# Reading an antibody interface on a Gammaproteobacterial nucleotidyltransferase domain

The surface this binder covers has two characters. One part is greasy, built from leucine, isoleucine and valine side chains. Beside it runs a polar, partly acidic loop and the start of a helix. The target is a polymerase beta nucleotidyltransferase domain-containing protein from Gammaproteobacteria, and the binder is an antibody Fv with a heavy and a light chain.

Target sequence: MDCGLNERVIRQIQQVMAENPEIGKAILYGSRAKGNYRNGSDIDLTLIADNEASLILDSIYQLDEQLDALFLPYSFDLSILSEIDNSNLVQHIQRVGVVFYQKISKNSVEIS

Starting design: VH: EVHLQQSGPELVKPGASVKMSCKTSGYTFTKHSMHWMKQSHGKSLEWIGGIYPKYDEITYNQKFKVRATLTVGRSSSTAYMDLRSLTSEDSAVYYCVRFFFIGGKLSYVWGAGTTVTVSS VL: DIVLTQSPGSLTVSLGQRATISCRASESLTFFGVSFLHWYQQKPGQSPKLLIYRGSKLSFGIPARFNGSGSGTDFALTINPVEADDVATYFCQQILSDPRTFGGGTKLEIK

Here is the predicted structure of the unmutated complex.
Amino acid sequence: MDCGLNERVIRQIQQVMAENPEIGKAILYGSRAKGNYRNGSDIDLTLIADNEASLILDSIYQLDEQLDALFLPYSFDLSILSEIDNSNLVQHIQRVGVVFYQKISKNSVEIS
Amino acid sequence: EVHLQQSGPELVKPGASVKMSCKTSGYTFTKHSMHWMKQSHGKSLEWIGGIYPKYDEITYNQKFKVRATLTVGRSSSTAYMDLRSLTSEDSAVYYCVRFFFIGGKLSYVWGAGTTVTVSS
Amino acid sequence: DIVLTQSPGSLTVSLGQRATISCRASESLTFFGVSFLHWYQQKPGQSPKLLIYRGSKLSFGIPARFNGSGSGTDFALTINPVEADDVATYFCQQILSDPRTFGGGTKLEIK
């Protein structure tokens, strides 16, 4: 959806996520998912582990450093969906959250 | 080790108020949420409300919102619950609960509980 | 409020057998593949202890003979094999929506 980021920025962020095999999905929420963002709005992303992978706090710190290395004019707010213990935030993500990144399944049936 | 130390038992009359405390000791990450639970004897648990320091937020179960106030003393790592206008239905054990990540896994640490007895 | 219905209210099993406890939610607790349901064990005179989070994940220090399964509105806790130390009451809790709510509990006893 329209989140106030151009396609190049989106692809750069998705590529960083793809370099982290423990990440199965990233869900965009907050003002950029709602469409009421401002130029300085954070990029709010909550992560979902790939099936059997372990997604831990150190994974978030590593991802944050990798995103910083892109030198984008945006701040990231990163979390792990299953670790959010704030019901209001969980409800917000349920209502407005959109898939920003999804890992391509390694064993998916291909139709070609 | 992480421990939650809850204040001692309270014996009070109907209409009174109580203020109970929950102090976190050991490793403390102030961004973790803390919750208050009520358990009447022989019954299930009821969630009273939560304190979410990461989001600067306090939320309540509407059932308790009029009579309960949750506060926190950040420098002392202590959470408090004031419960007002007590009736015999408020006789219960009140737990504080805080979650932590240990070895990458979620764990909830519970206090031992504060027993409140309301009798005439 | 989301209502959680546990069944049975109590059960009695022999040591070494399987025990299964059901929790049914009045609305789905699963979105984006994450289930917002926990399982607790409470022994007499003790505070509750987290066994399973997110429907199926073991909490720190919990043995693998505890297993959580299900999604949407139907969840189960399985204990296999049952050991003497498992005598307790078990509760499910949803954390999707305020107020967070609990099931009524299931009391496990050993023959």

Residues are numbered sequentially along each chain. At the outset, the light chain's first loop (CDR-L1) covers the greasy part, including Ile27, Ile48, Leu81, Val90 and Ile93 of the target. The heavy chain gathers around target Asp85 and Asn86, and light Arg100 joins it there with a salt bridge to Asp85.

Both the structures and the binding outcomes here are computed; nothing has been measured. "The template" means the best design so far, and each mutant is compared with it.

## Light Phe32 to Ile

Light Phe32, in CDR-L1, packs against target Ile27, Ile48, Gly97 and Val99. Does Phe32 to Ile sacrifice predicted binding strength?

Prediction: Yes, strength is sacrificed, and the template stays. Ile32 still reaches Ile27 and Ile48 and adds Lys25, but loses Gly97 and Val99. Probably the smaller, non-aromatic side chain fills this greasy site less well.

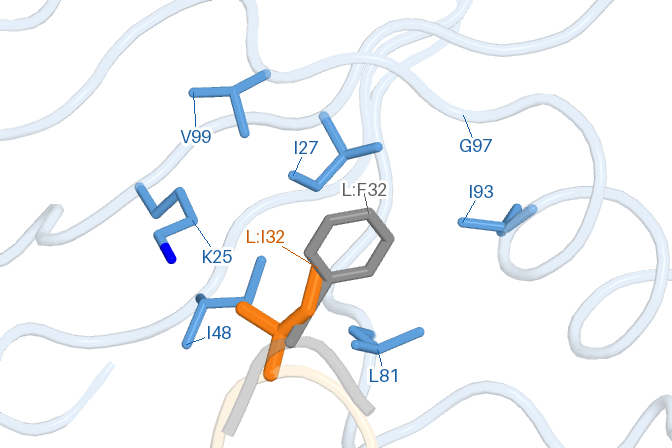
Light Phe32 to Ile near target Lys25, Ile27, Ile48, Leu81, Ile93, Gly97 and Val99; the old side chain is gray, the new one orange and the target's residues blue. Only one of the repeated predictions is pictured each time, with dashes for its possible hydrogen bonds; the description keeps to bonds found in a majority of the models.

## Heavy Tyr52 to His, heavy Phe99 to Leu, light Arg100 to Thr

Heavy Tyr52 (CDR-H2) packs on target Asp85 and Asn86, and heavy Phe99 (CDR-H3) on Asp85. Light Arg100 (CDR-L3) pairs its charge with Asp85 and also hydrogen-bonds to Ser87. In which direction does this triple substitution push predicted binding?

Prediction: Downward, by a large margin; the template is unchanged. The model gives no trustworthy placement for the new side chains. Losing the positive charge opposite Asp85 is a likely contributor, but the substitutions cannot be separated.

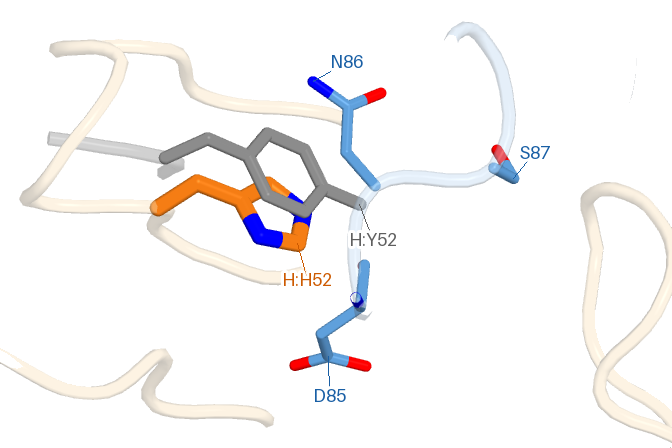
Heavy Tyr52 to His, with target Asp85, Asn86 and Ser87.

## Heavy Tyr52 to Gly, light Phe36 to Tyr

Heavy Tyr52 again starts out against target Asp85 and Asn86. Light Phe36, in CDR-L1, packs on Leu81 and Val90. If you tried this pair in the binder, what outcome for predicted binding would you anticipate?

Prediction: A steep decline, so the template stays. Once more the mutant's interface cannot be read reliably. Glycine has no side chain to replace tyrosine's contacts, which may be part of the reason; the share due to Phe36 to Tyr is unknown.

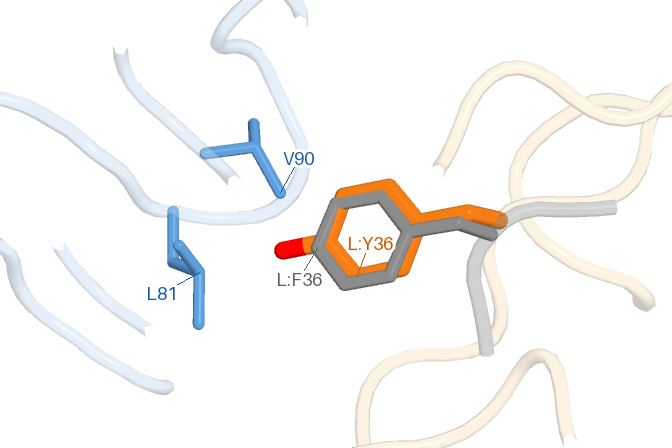
Light Phe36 to Tyr, with target Leu81 and Val90.

## Light Phe31 to Leu, light Ile95 to Thr

Light Phe31 (CDR-L1) packs on target Leu81, Val90, Ile93 and Gln94. Light Ile95 (CDR-L3) only grazes Ser87. Would this pair tighten or loosen the predicted grip on the target?

Prediction: Tighten it. Both substitutions carry forward in a new template. Leu31 keeps only Gln94, while Thr95 gains a backbone hydrogen bond to Ser87 and heavy Tyr108 now packs on Asp85. These gains may outweigh the lost packing, though the pair does not show which substitution matters.

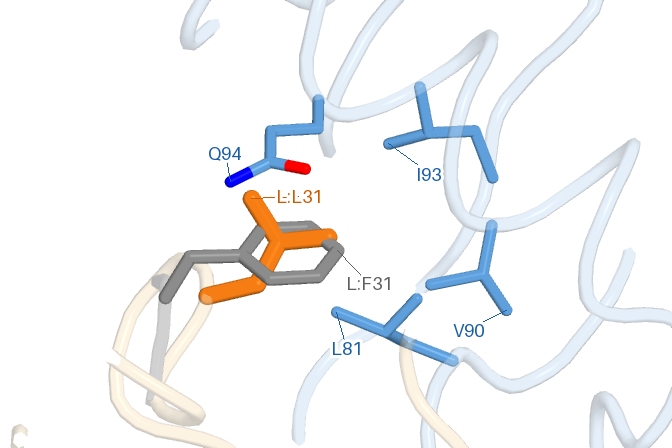
Light Phe31 to Leu, with target Leu81, Val90, Ile93 and Gln94.

## Heavy His35 to Ile, heavy Tyr108 to Gln, light Ser97 to Leu

Heavy His35 (CDR-H1) and heavy Tyr108 (CDR-H3) both hydrogen-bond to target Asp85, and Tyr108 packs on it too. Light Ser97 (CDR-L3) sits at the edge of Ser87 and Gln91. Does this triple substitution hurt the binder's predicted binding?

Prediction: Yes, it hurts binding badly, and the template stays. No dependable set of new contacts emerges. Isoleucine's side chain cannot hydrogen-bond to Asp85 as histidine's does, a plausible part of the loss.

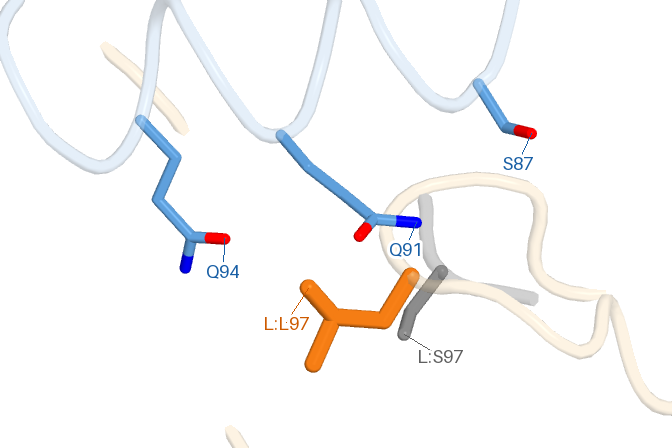
Light Ser97 to Leu, with target Ser87, Gln91 and Gln94.

## Heavy Tyr55 to Glu, light Thr95 to Asn

Heavy Tyr55 (CDR-H2) packs on target Asn86 and Leu89. Light Thr95 holds Ser87 through its backbone. Claim: this mutant and the template are predicted to bind the target about equally. True or false?

Prediction: True, about equally; the template is kept. Glu55 gives up Leu89 but adds a hydrogen bond to Asn86, and Asn95 keeps the backbone bond to Ser87. Polar contact seems to stand in for some lost packing.

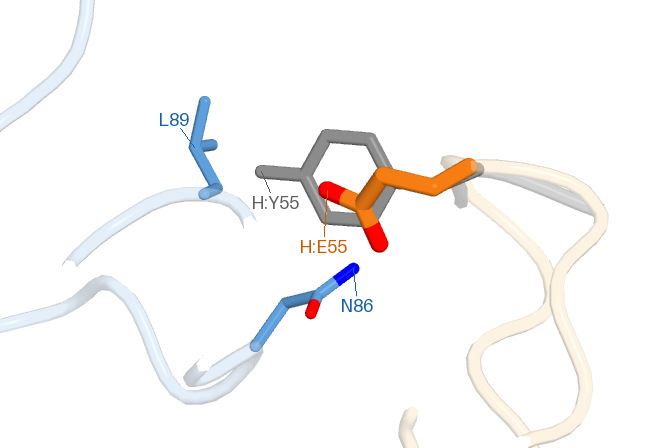
Heavy Tyr55 to Glu, with target Asn86 and Leu89.

## Light Leu31 to Ile, light Phe32 to Thr

In the template, light Leu31 packs on target Gln94, and light Phe32 on Ile27, Ile48, Ile93, Gly97 and Val99. Does this pair sacrifice predicted binding strength?

Prediction: Yes, a great deal of strength is sacrificed, and the template stands. Ile31 keeps Gln94, but Thr32 makes only marginal contact with its neighbors. A small, partly polar side chain is likely a poor filler for this greasy site.

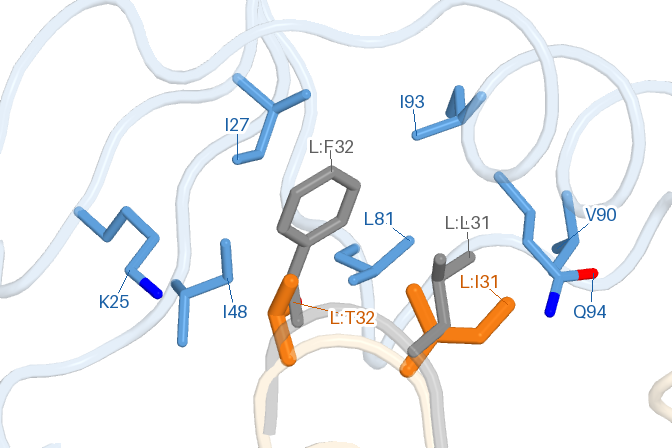
Light Leu31 to Ile and Phe32 to Thr, with target Lys25, Ile27, Ile48, Leu81, Val90, Ile93 and Gln94.

## Light Leu96 to Phe

Light Leu96, in CDR-L3, has a backbone hydrogen bond to target Gln91 but no steady side-chain contact. In which direction does Leu96 to Phe push predicted binding?

Prediction: Upward. Phe96 joins the template. It keeps the backbone bond and now packs on Val90, Gln91 and Gln94, while light Leu31 gains Val90 and Ile93. The larger aromatic side chain probably covers more surface, and here the substitution stands alone, so the gain is its own.

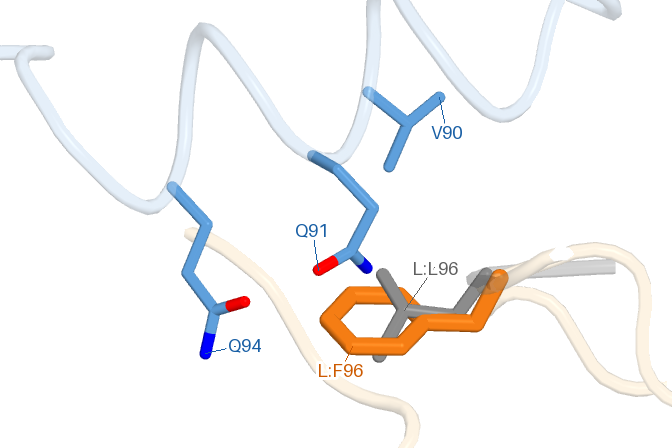
Light Leu96 to Phe, with target Val90, Gln91 and Gln94.

## Light Leu31 to Ile, light Val34 to Arg, light Phe96 to His

Light Leu31 now packs on target Leu81, Val90, Ile93 and Gln94. Light Val34 (CDR-L1) packs on Ile48, Leu81 and Ser82, and light Phe96 on Val90, Gln91 and Gln94. If you tried all three substitutions, what outcome for predicted binding would you anticipate?

Prediction: A large decline; the template remains. The mutant's contacts cannot be resolved with confidence. Placing charged arginine beside Ile48 and Leu81 is a likely problem, though not an isolated one.

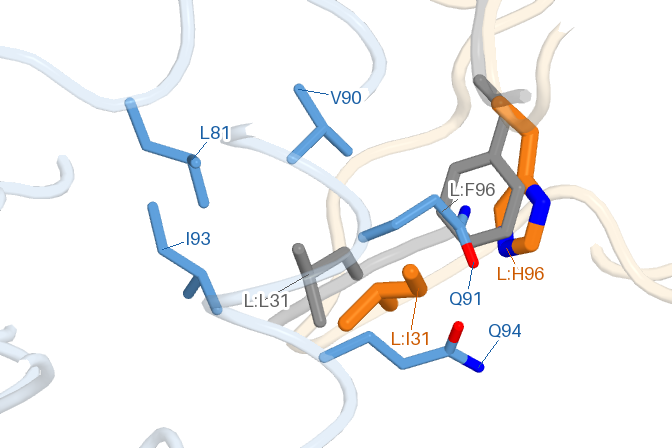
Light Leu31 to Ile and Phe96 to His, laid onto the earlier design's pose, with target Leu81, Val90, Gln91, Ile93 and Gln94.

## Light Ser97 to Lys

Light Ser97 (CDR-L3) packs on target Gln91. Would Ser97 to Lys tighten or loosen the predicted grip on the target?

Prediction: Neither, likely. The template is retained. Lys97 still packs on Gln91, so the longer, charged side chain seems to be tolerated without adding a contact.

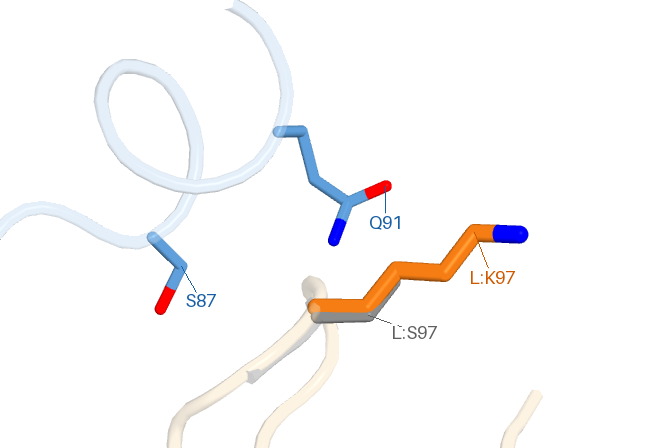
Light Ser97 to Lys, with target Ser87 and Gln91.

## Light Arg100 to Asn

Light Arg100 forms a salt bridge with target Asp85 and hydrogen-bonds to its backbone. Does Arg100 to Asn hurt the binder's predicted binding?

Prediction: Yes, it hurts binding, and the template stays. Asn100 hydrogen-bonds to Ser87 instead, and light Asp98 gains Asn88, but heavy Tyr108 loses its contacts with Asp85. Neutral asparagine cannot replace the charge pairing, which probably explains the drop.

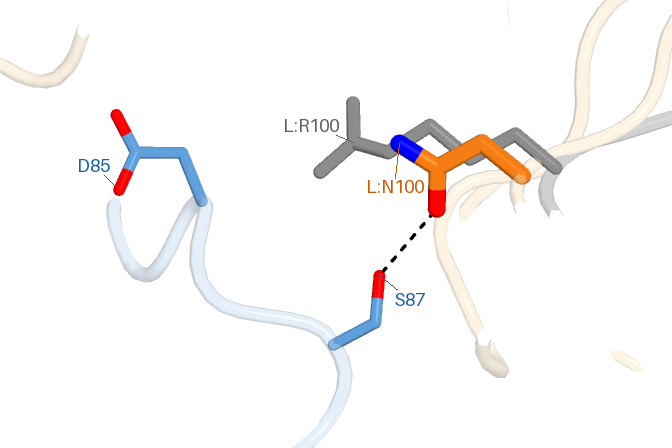
Light Arg100 to Asn, with target Asp85 and Ser87.

## Heavy Phe101 to Ile, light Phe32 to Leu, light Thr95 to Val

Heavy Phe101 (CDR-H3) packs on target Glu83. Light Phe32 packs on Ile27, Ile48, Ile93 and Val99, and light Thr95 holds Ser87 by its backbone. Claim: this mutant and the template are predicted to bind about equally. True or false?

Prediction: True, about equally, so the template does not change. Ile101 keeps Glu83 and Val95 keeps the backbone bond. Leu32 holds Ile27 and Ile48 and picks up Leu81. Retaining much of the greasy contact may be why little changes overall.

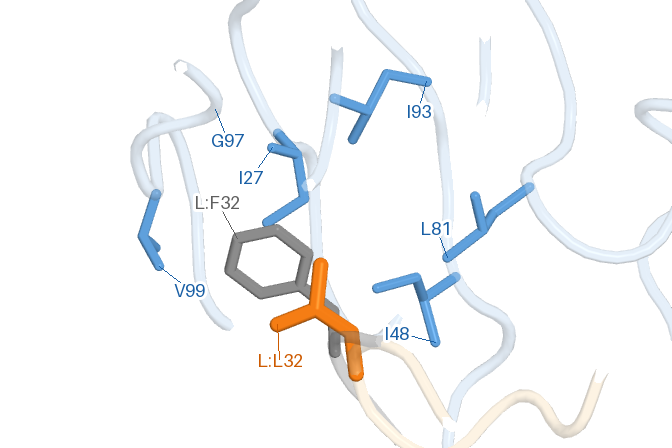
Light Phe32 to Leu, with target Ile27, Ile48, Leu81, Ile93, Gly97 and Val99.

## Heavy Ser33 to Gly, heavy Tyr55 to Leu, light Arg100 to Gly

Heavy Ser33 (CDR-H1) hydrogen-bonds to target Asp85, heavy Tyr55 packs on Asn86 and Leu89, and light Arg100 pairs with Asp85. Does this triple substitution sacrifice predicted binding strength?

Prediction: Yes, heavily; the template holds. Gly33 bonds to Asp85 through its backbone, Leu55 merely skims Asn86, and Gly100 has no lasting contact. Heavy Tyr108 also lets go of Asp85. The missing charge at light position 100 is a likely factor among several.

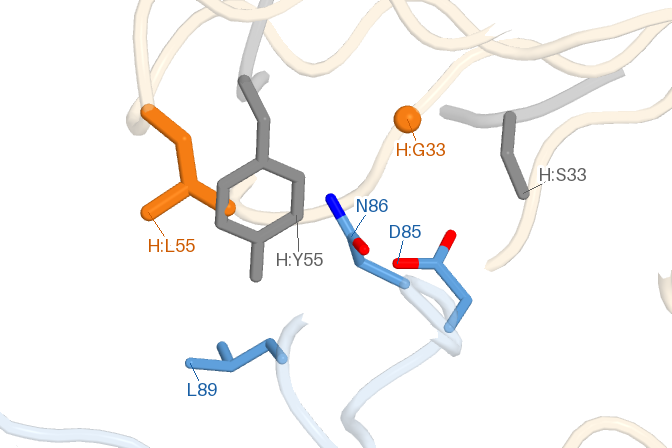
Heavy Ser33 to Gly and Tyr55 to Leu, with target Asp85, Asn86 and Leu89.

## Heavy Ser33 to Pro, light Leu31 to Asn, light Phe96 to Tyr

Heavy Ser33 hydrogen-bonds to target Asp85. Light Leu31 packs on Leu81, Val90, Ile93 and Gln94, and light Phe96 on Val90, Gln91 and Gln94. In which direction does this trio push predicted binding?

Prediction: Far downward, leaving the template in place. Pro33 packs on Asp85 without the hydrogen bond. Asn31 bonds to the backbone of Val90 but loses Leu81 and Ile93, and Tyr96 loses Gln94. Polar asparagine probably suits the greasy patch less well than leucine, but the blame cannot be divided.

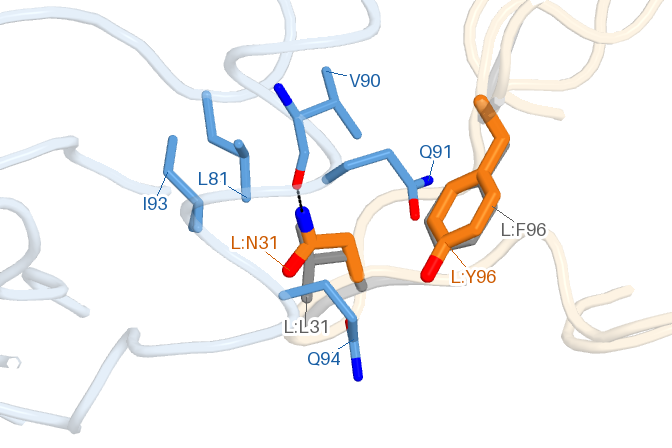
Light Leu31 to Asn and Phe96 to Tyr, with target Leu81, Val90, Gln91, Ile93 and Gln94.

## Heavy Phe100 to Asp, heavy Phe101 to Ile, light Phe32 to Tyr

Heavy Phe100 (CDR-H3) has no steady target contact, while its neighbor Phe101 packs on target Glu83. Light Phe32 packs on Ile27, Ile48, Ile93 and Val99. If you tried this trio, what outcome for predicted binding would you anticipate?

Prediction: An improvement. All three substitutions enter the template. Asp100 still touches nothing steadily, and Ile101 keeps Glu83. Tyr32 packs on Ile27, Ile48 and Leu81 and hydrogen-bonds to the backbone of Gly97. An aromatic ring with a polar group may suit this site, though the trio does not isolate it.

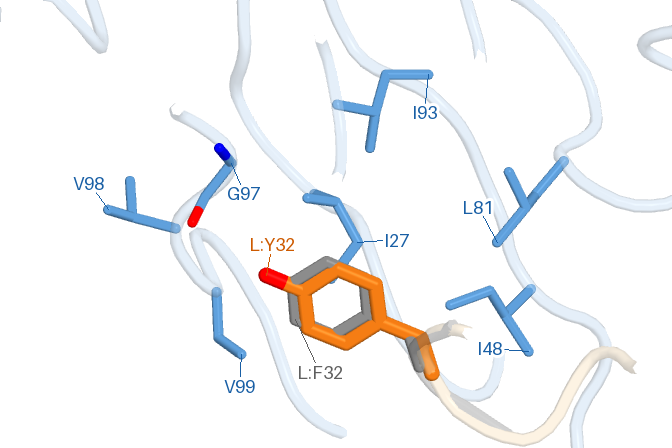
Light Phe32 to Tyr, with target Ile27, Ile48, Leu81, Ile93, Gly97, Val98 and Val99.

## Heavy Phe99 to Met, light Leu31 to Phe

Heavy Phe99 (CDR-H3) packs on target Asp85, and light Leu31 on Leu81, Ile93 and Gln94. Would this pair tighten or loosen the predicted grip on the target?

Prediction: Loosen it; the template survives. Met99 and Phe31 keep the same partners as the residues they replace. The visible loss is next door, where light Tyr32 gives up Leu81 and its hydrogen bond to Gly97, a possible reason for the drop.

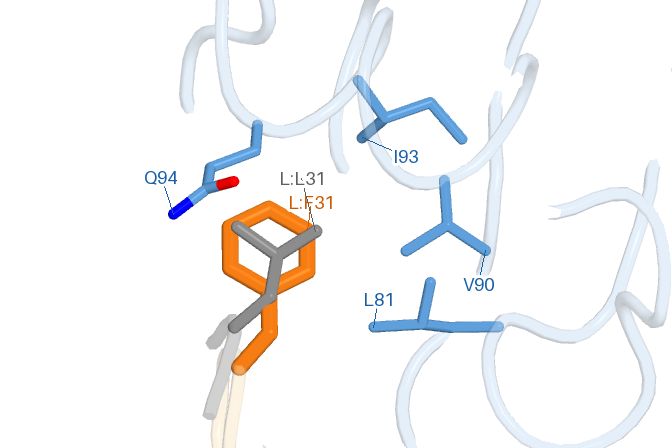
Light Leu31 to Phe, with target Leu81, Val90, Ile93 and Gln94.

## The final design

The last template is the overall best, and its predicted binding is far better than the starting design's. It carries light Leu31, Tyr32, Thr95 and Phe96, and heavy Asp100 and Ile101.

Final design: VH: EVHLQQSGPELVKPGASVKMSCKTSGYTFTKHSMHWMKQSHGKSLEWIGGIYPKYDEITYNQKFKVRATLTVGRSSSTAYMDLRSLTSEDSAVYYCVRFDIIGGKLSYVWGAGTTVTVSS VL: DIVLTQSPGSLTVSLGQRATISCRASESLTLYGVSFLHWYQQKPGQSPKLLIYRGSKLSFGIPARFNGSGSGTDFALTINPVEADDVATYFCQQTFSDPRTFGGGTKLEIK

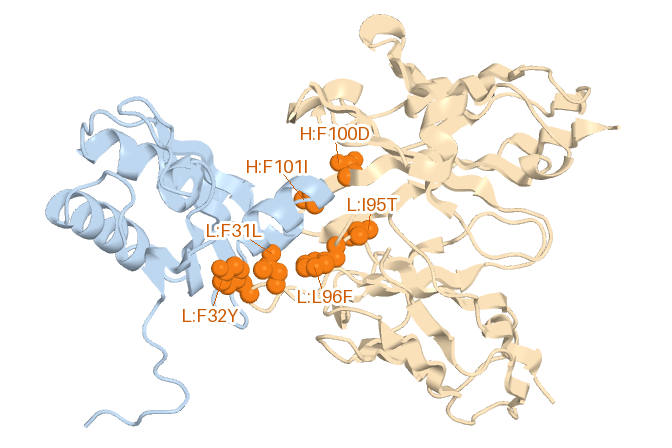
The whole final complex, with the target pale blue, the binder pale orange and the side chains that differ from the start shown as orange spheres.

## What this target wants from a binder

The predictions favor a greasy light chain over the greasy patch. At light 32 they favor a large aromatic: isoleucine alone does worse, threonine appears in a much weaker pair, leucine roughly holds level in company, and tyrosine arrives with an improvement. At light 96, phenylalanine is the clearest gain, while histidine and tyrosine appear only in failing combinations. Leucine looks suitable at light 31, though it was never tested alone.

Around target Asp85, they favor keeping the positive charge of light Arg100; asparagine alone weakens predicted binding. Heavy Ser33, His35, Tyr52 and Tyr108 also contact Asp85. Every mutant that changes one of them fares much worse, but always with other substitutions present, so caution suggests leaving them alone.

Some positions look forgiving. Light 95 keeps its backbone bond to Ser87 as threonine, asparagine or valine, light 97 accepts lysine, and heavy 101 accepts isoleucine in company.

What to avoid, on these predictions, is removing the charge facing Asp85 or shrinking the side chain at light 32. Arginine at light 34 and asparagine at light 31 are also suspect, though neither was tested alone.